How does a small helical protein cover a greasy patch while also satisfying the charged and polar groups around it? That is the problem posed by this site on the ATP pyrophosphatase domain of GMP synthase from Bacillus thuringiensis subsp. konkukian.

Here is the target: WNMENFIEVELEKIRETVGDKKVLCALSGGVDSSVVAVLIHKAIGDQLTCIFVDHGLLRKGEAEGVMKTFSEGFHMNVIKVDAKERFMNKLKGVEDPEQKRKIIGNEFIYVFDDEASKLEGMDFLAQGTLYTDIVESGTATAQTIKSHHNVGGLPEDMQFKLIEPLNTLFKDEVRVLGSELGIPDEIVWR

And here is our first working design, a 65-residue minibinder: MNLTKEEMRKIQTEFWNEMYDNPPYQTLEGFLKLVKKYAKKYGLTLKEAYKLFIISYIVFFKYFK

This is the structural model for those sequences.
Amino acid sequence: WNMENFIEVELEKIRETVGDKKVLCALSGGVDSSVVAVLIHKAIGDQLTCIFVDHGLLRKGEAEGVMKTFSEGFHMNVIKVDAKERFMNKLKGVEDPEQKRKIIGNEFIYVFDDEASKLEGMDFLAQGTLYTDIVESGTATAQTIKSHHNVGGLPEDMQFKLIEPLNTLFKDEVRVLGSELGIPDEIVWR
Amino acid sequence: MNLTKEEMRKIQTEFWNEMYDNPPYQTLEGFLKLVKKYAKKYGLTLKEAYKLFIISYIVFFKYFK
Repeated sequence: WNMENFIEVELEKIRETVGDKKVLCALSGGVDSSVVAVLIHKAIGDQLTCIFVDHGLLRKGEAEGVMKTFSEGFHMNVIKVDAKERFMNKLKGVEDPEQKRKIIGNEFIYVFDDEASKLEGMDFLAQGTLYTDIVESGTATAQTIKSHHNVGGLPEDMQFKLIEPLNTLFKDEVRVLGSELGIPDEIVWR
Repeated sequence: MNLTKEEMRKIQTEFWNEMYDNPPYQTLEGFLKLVKKYAKKYGLTLKEAYKLFIISYIVFFKYFK
């Protein structure tokens, strides 16, 4: 097994799964989301659309770095949502850390949902699930596969089916993959 | 579906808070159980409910897992 063979196998799996359909991805600037996005882009090109939410809690220059790397450098379709004022207004006067986390999550949902609703024909959502996530409990690849195979009585023709190309990889393997795909060290080794 | 955008957002918030506060709903299988609960509660088809709530699962996994 080597990384080049893994990439070729995964590109083919992605193409077979997606066919001529479209994929939506949340791009956060973290290593997992960056690697999954670049890998899918290498497989399907413009069938991938990424949404990057600039919520104002990033390091200085990080949002610009994300756009330079992925939109300009990899020629990916990246929609940047300037949500700094939205998040600031919702967090104003909130001191409880747990309440902040709930508000942040809820506002991400609204922003992502608003942008996703402007896009037509998105049949898949990409997620950077790692094997490491499965081992740490709370996320299981077998459970994800069961759900996609209509294990809860869900229709087979539903939109936003999950695609998780990294779910056989440990974190260190994801970092190696990121470097092999040309993702900058600032993102890969953060 | 007879819900306004404001009503859908209120339901999305309710769902998000319940999933956030209850670890058994934070797996994909548990999430789907919660989707079915809300579909029944608000008279949505399973397709409508899944589409309305899948973003909550994605956000939880990506930022809060």

Every structure and verdict on binding comes from prediction, and none has been checked by experiment.

## Design 1

We begin with Gln12Trp + Lys62Leu, which scores level with the working design. On the binder's first helix, tryptophan rests against target Ile109, Tyr110 and Asp113, which glutamine only grazes. On the third, leucine gives up lysine's hydrogen bond to the target's Ala26 backbone. Gain and loss may cancel.

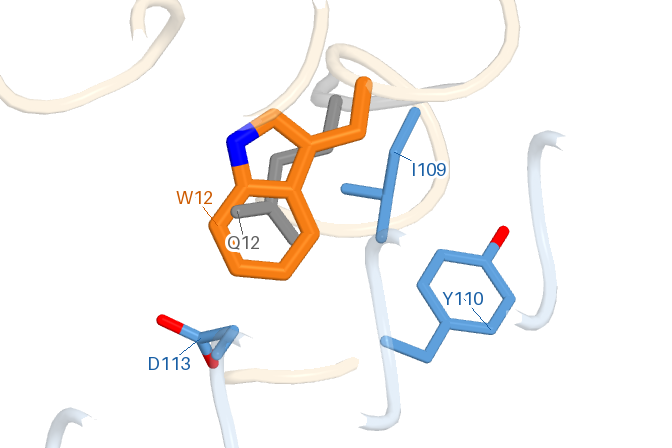
Gln12Trp, with the old side chain gray, the new one orange, and target Ile109, Tyr110 and Asp113 blue. The close-ups each come from a single predicted structure, whose polar contacts are dashed; the description keeps to bonds found in a majority of the models.

## Design 2

Asp21Trp is expected to reduce affinity. This first-helix aspartate forms a salt bridge with target Lys102, whereas tryptophan simply lies against Lys102 and Glu98. The charge pair seems worth more than the added surface.

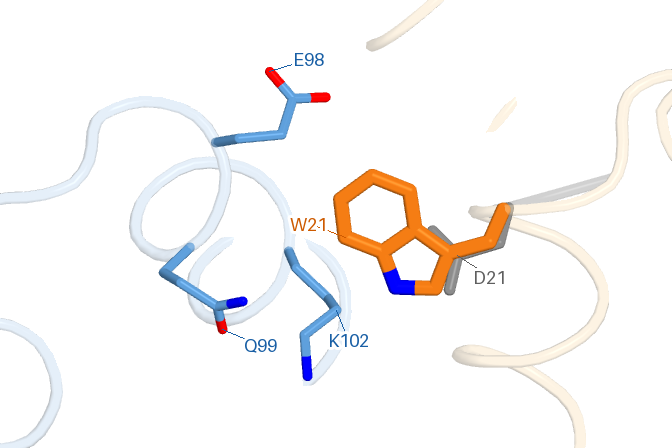
Asp21Trp beside target Glu98, Gln99 and Lys102.

## Design 3

With Trp16Phe + Leu28Lys, predicted affinity hardly moves. Phenylalanine loses a hydrogen bond to the target's Lys102 backbone. On the second helix, position 28 trades contact with target Leu162 for a salt bridge to Glu164 and a bond to the His148 backbone. We keep neither substitution.

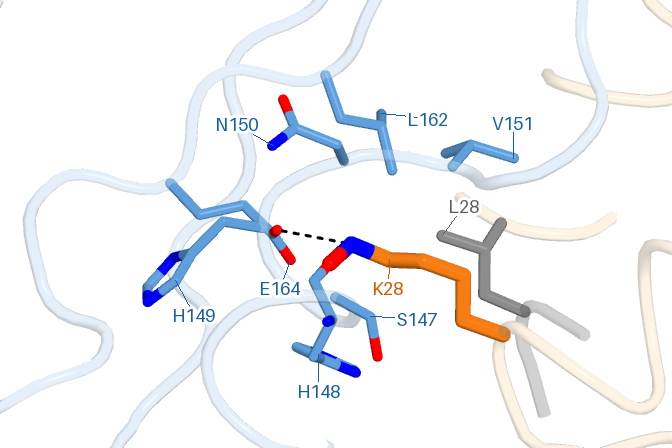
Leu28Lys near target His148, Val151, Leu162 and Glu164.

## Design 4

Trp16Tyr + Tyr63Phe ties with the working design, which stays. Tyrosine covers target Gly105, Asn106 and Ile109 as tryptophan does. On the third helix, Phe63 keeps target Ser28 and Phe108 and adds Ala26, so the hydroxyl there looks dispensable.

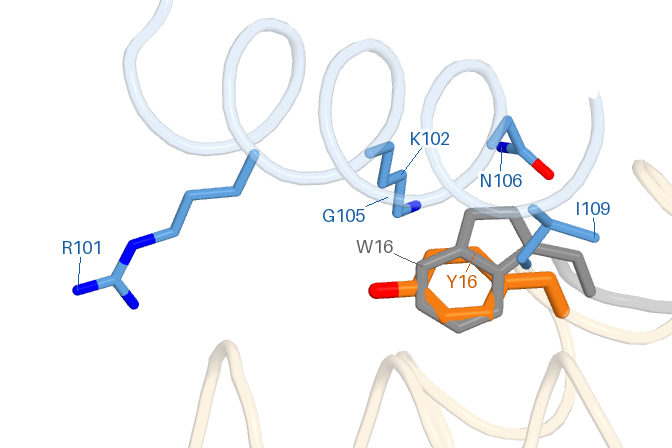
Trp16Tyr with target Gly105, Asn106 and Ile109.

## Design 5

Now Trp16Phe alone scores slightly above the working design, and we carry it forward. The smaller ring cannot bond to the target's Lys102 backbone but still covers Gly105, Asn106 and Ile109. Binder Asn17 takes over from Thr13 in bonding to target Asn106. Ring packing, it appears, matters more than tryptophan's hydrogen bond.

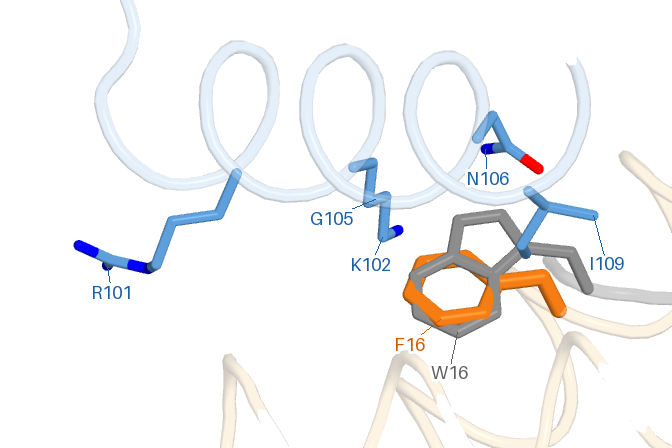
Trp16Phe alongside target Lys102, Gly105, Asn106 and Ile109.

## Design 6

Lys47Asn + Tyr50Thr scores far below the working design. Both sit on the third helix. Asparagine forfeits the salt bridge to target Asp157. Tyrosine spans target Leu154, Met158 and Phe160 and bonds to the Phe160 backbone, while the short threonine reaches only Met158. Either loss could matter.

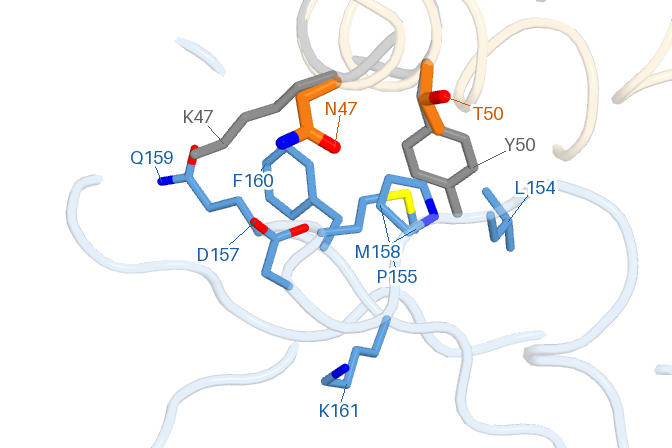
Lys47Asn + Tyr50Thr facing target Leu154, Asp157, Met158 and Phe160.

## Design 7

For Lys47Asn + Ile54Val, we expect reduced affinity. The bridge to target Asp157 disappears again, while valine, further along the helix, keeps isoleucine's target partners Leu125, Phe160 and Leu162. The milder drop suggests that losing Tyr50 adds to the damage in design 6, though no substitution here is tested alone.

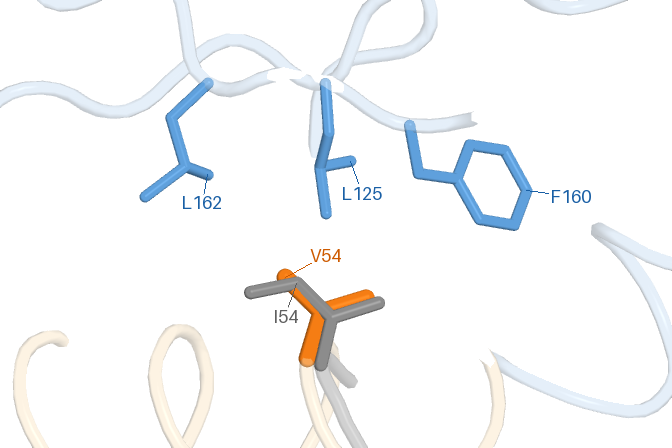
Ile54Val among target Leu125, Phe160 and Leu162.

## Design 8

Thr27Ser + Ile55Phe is expected to enhance affinity, and both join the working design. On the third helix, isoleucine meets target Ile109 and Phe112. Phenylalanine leaves Ile109, keeps Phe112 and extends to Leu24, Asp113, Ala116, Leu125 and Phe160. Loop residue 27, previously without a lasting partner, only brushes target Ser137 and Thr139. Filling a largely hydrophobic pocket is the likelier explanation, but we cannot separate the substitutions.

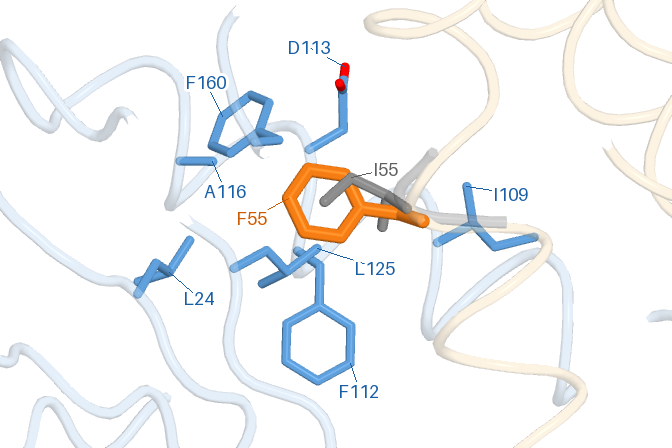
Ile55Phe amid target Leu24, Phe112, Ala116, Leu125 and Phe160.

## Design 9

Next comes Tyr50Lys + Phe55Ile, and predicted affinity falls sharply. Residue 55 retreats to target Ile109 and Phe112. Lysine finds the target's Gly153 backbone but abandons tyrosine's contacts with Met158 and Phe160. Removing both rings probably leaves this nonpolar surface poorly covered.

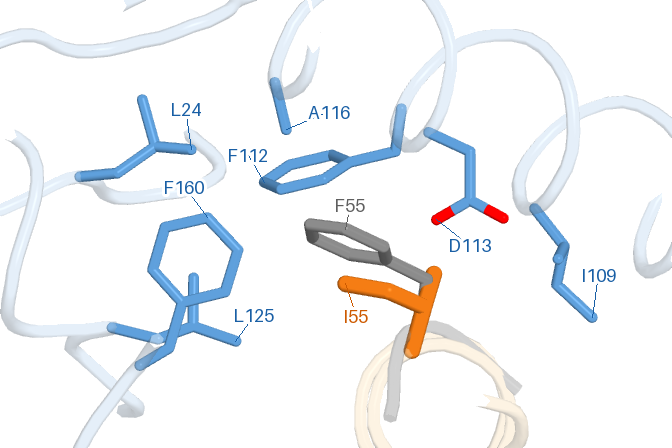
Phe55Ile with target Leu24, Ile109, Phe112 and Phe160.

## Design 10

Gln12Lys + Leu32Tyr leaves expected affinity about the same and is set aside. Lysine turns a glancing contact with target Asp113 into a salt bridge, and on the second helix tyrosine meets target Val151 and Leu154 just as leucine does. The new bridge may only repay the cost of shedding water.

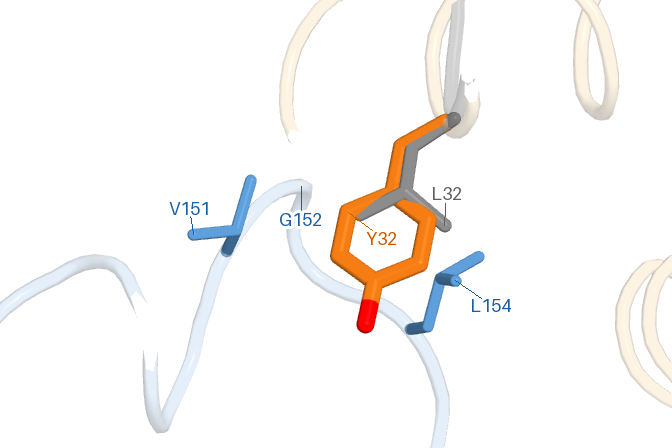
Leu32Tyr next to target Val151, Gly152 and Leu154.

## Design 11

Phe61Met scores on a par with the working design, so phenylalanine stays. Near the end of the third helix, the ring leans on target Asp133, while methionine merely skims Gln127. That ring contact apparently contributes little.

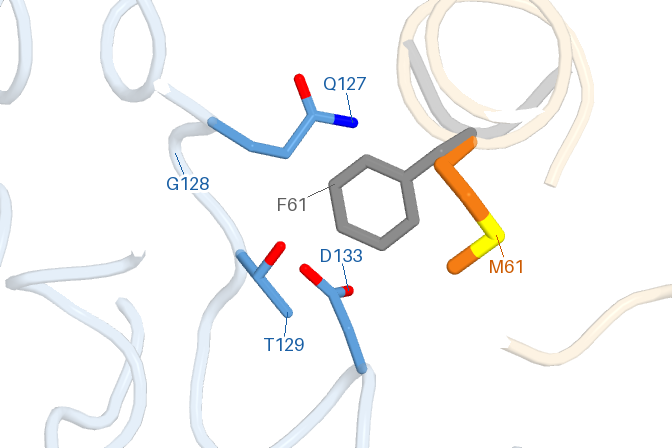
Phe61Met near target Gln127, Thr129 and Asp133.

## Design 12

Tyr20Glu + Phe61Ser scores below the working design. The first-helix tyrosine bonds to target Glu98 and Arg101 and lies along both and Lys102; glutamate offers only a salt bridge to Arg101. Binder Asp21 also ends up near the like-charged target Glu98. Serine exchanges target Asp133 for a bond to Gln127. Since position 61 tolerates methionine, suspicion falls on Tyr20Glu, without proof.

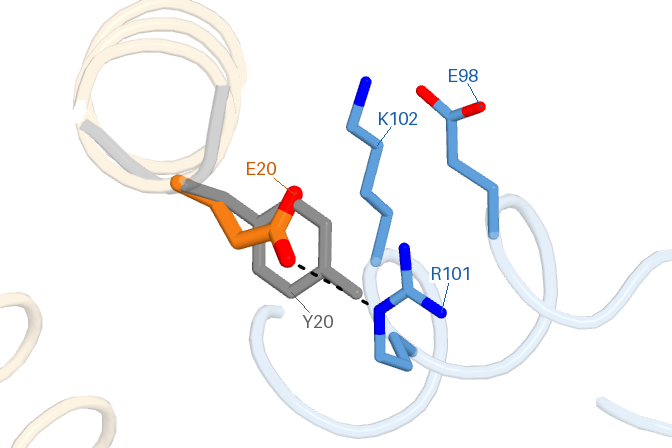
Tyr20Glu opposite target Glu98, Arg101 and Lys102.

## Design 13

Phe16Trp + Lys62Thr is expected to enhance affinity slightly, and we adopt both. Tryptophan restores the bond to the target's Lys102 backbone. Threonine keeps target Ala26, lets go of Ser28 and bonds to Gln127. Because design 5 slightly favors phenylalanine, threonine may supply the gain, although the surrounding sequence has since changed.

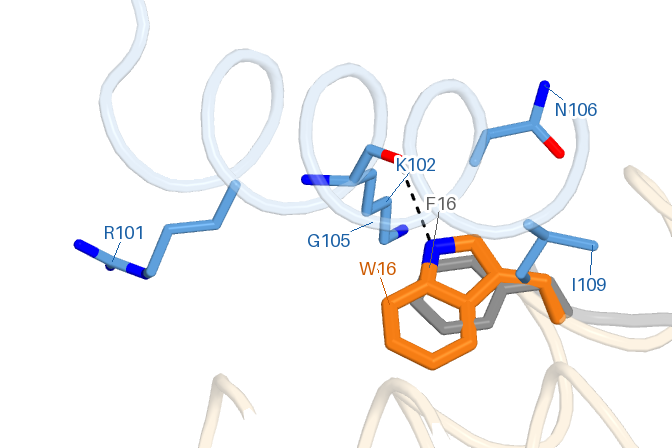
Phe16Trp beside target Lys102, Gly105, Asn106 and Ile109.

## Design 14

With Trp16Gln + Val59Tyr, the binder scores far below the working design. Glutamine replaces ring packing on target Gly105 and Asn106 with hydrogen bonds. On the third helix, tyrosine loses valine's hold on target Ile109 and Phe112, perhaps because it is too bulky. Binder Arg9 also shifts its salt bridge from target Asp114 to Glu107. Either substitution could be responsible.

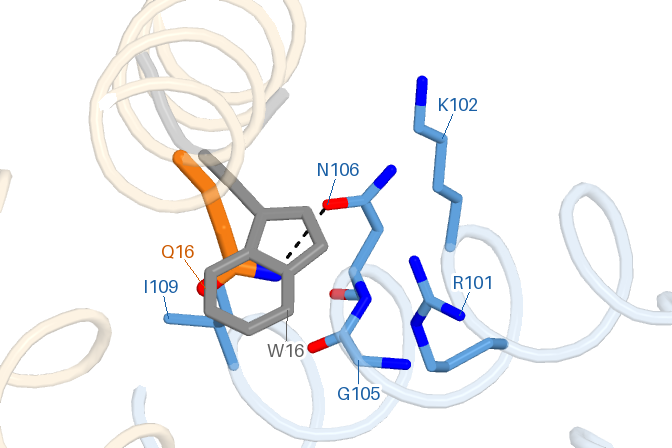
Trp16Gln against target Gly105, Asn106 and Ile109.

## What this target asks for

The best overall is design 13, which scores far above the start and has a confidently predicted interface. With Trp16 restored, its net substitutions are Thr27Ser + Ile55Phe + Lys62Thr.

Its sequence is: MNLTKEEMRKIQTEFWNEMYDNPPYQSLEGFLKLVKKYAKKYGLTLKEAYKLFIFSYIVFFTYFK

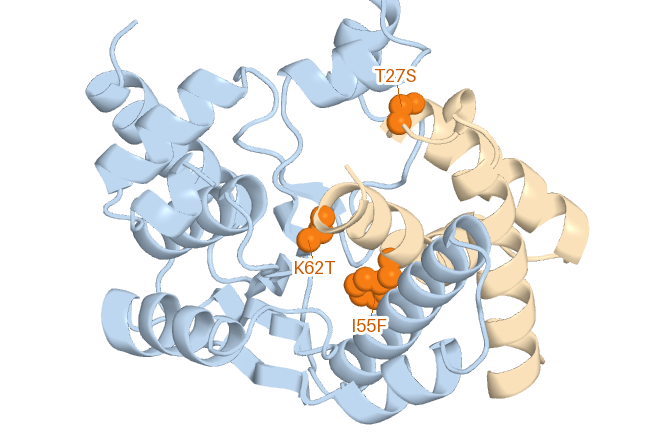
The final complex, with the target pale blue, the binder pale orange, and Thr27Ser + Ile55Phe + Lys62Thr as orange spheres.

The predictions favor a third helix that fits the target's hydrophobic surface closely: tyrosine at 50, isoleucine at 54, phenylalanine at 55 and a compact valine at 59, with threonine at 62 reaching target Gln127. On the first helix they favor an aromatic ring at 16, whose identity matters little, and tyrosine at 20. At the edges, they favor pairing binder Asp21 with target Lys102 and binder Lys47 with target Asp157.

Binder positions 12, 28, 32, 61 and 63 seem more forgiving. The moves to avoid, mostly inferred from paired substitutions, are breaking those edge salt bridges, crowding position 59, shrinking 55, and exchanging the rings at 16, 20 or 50 for polar or charged side chains.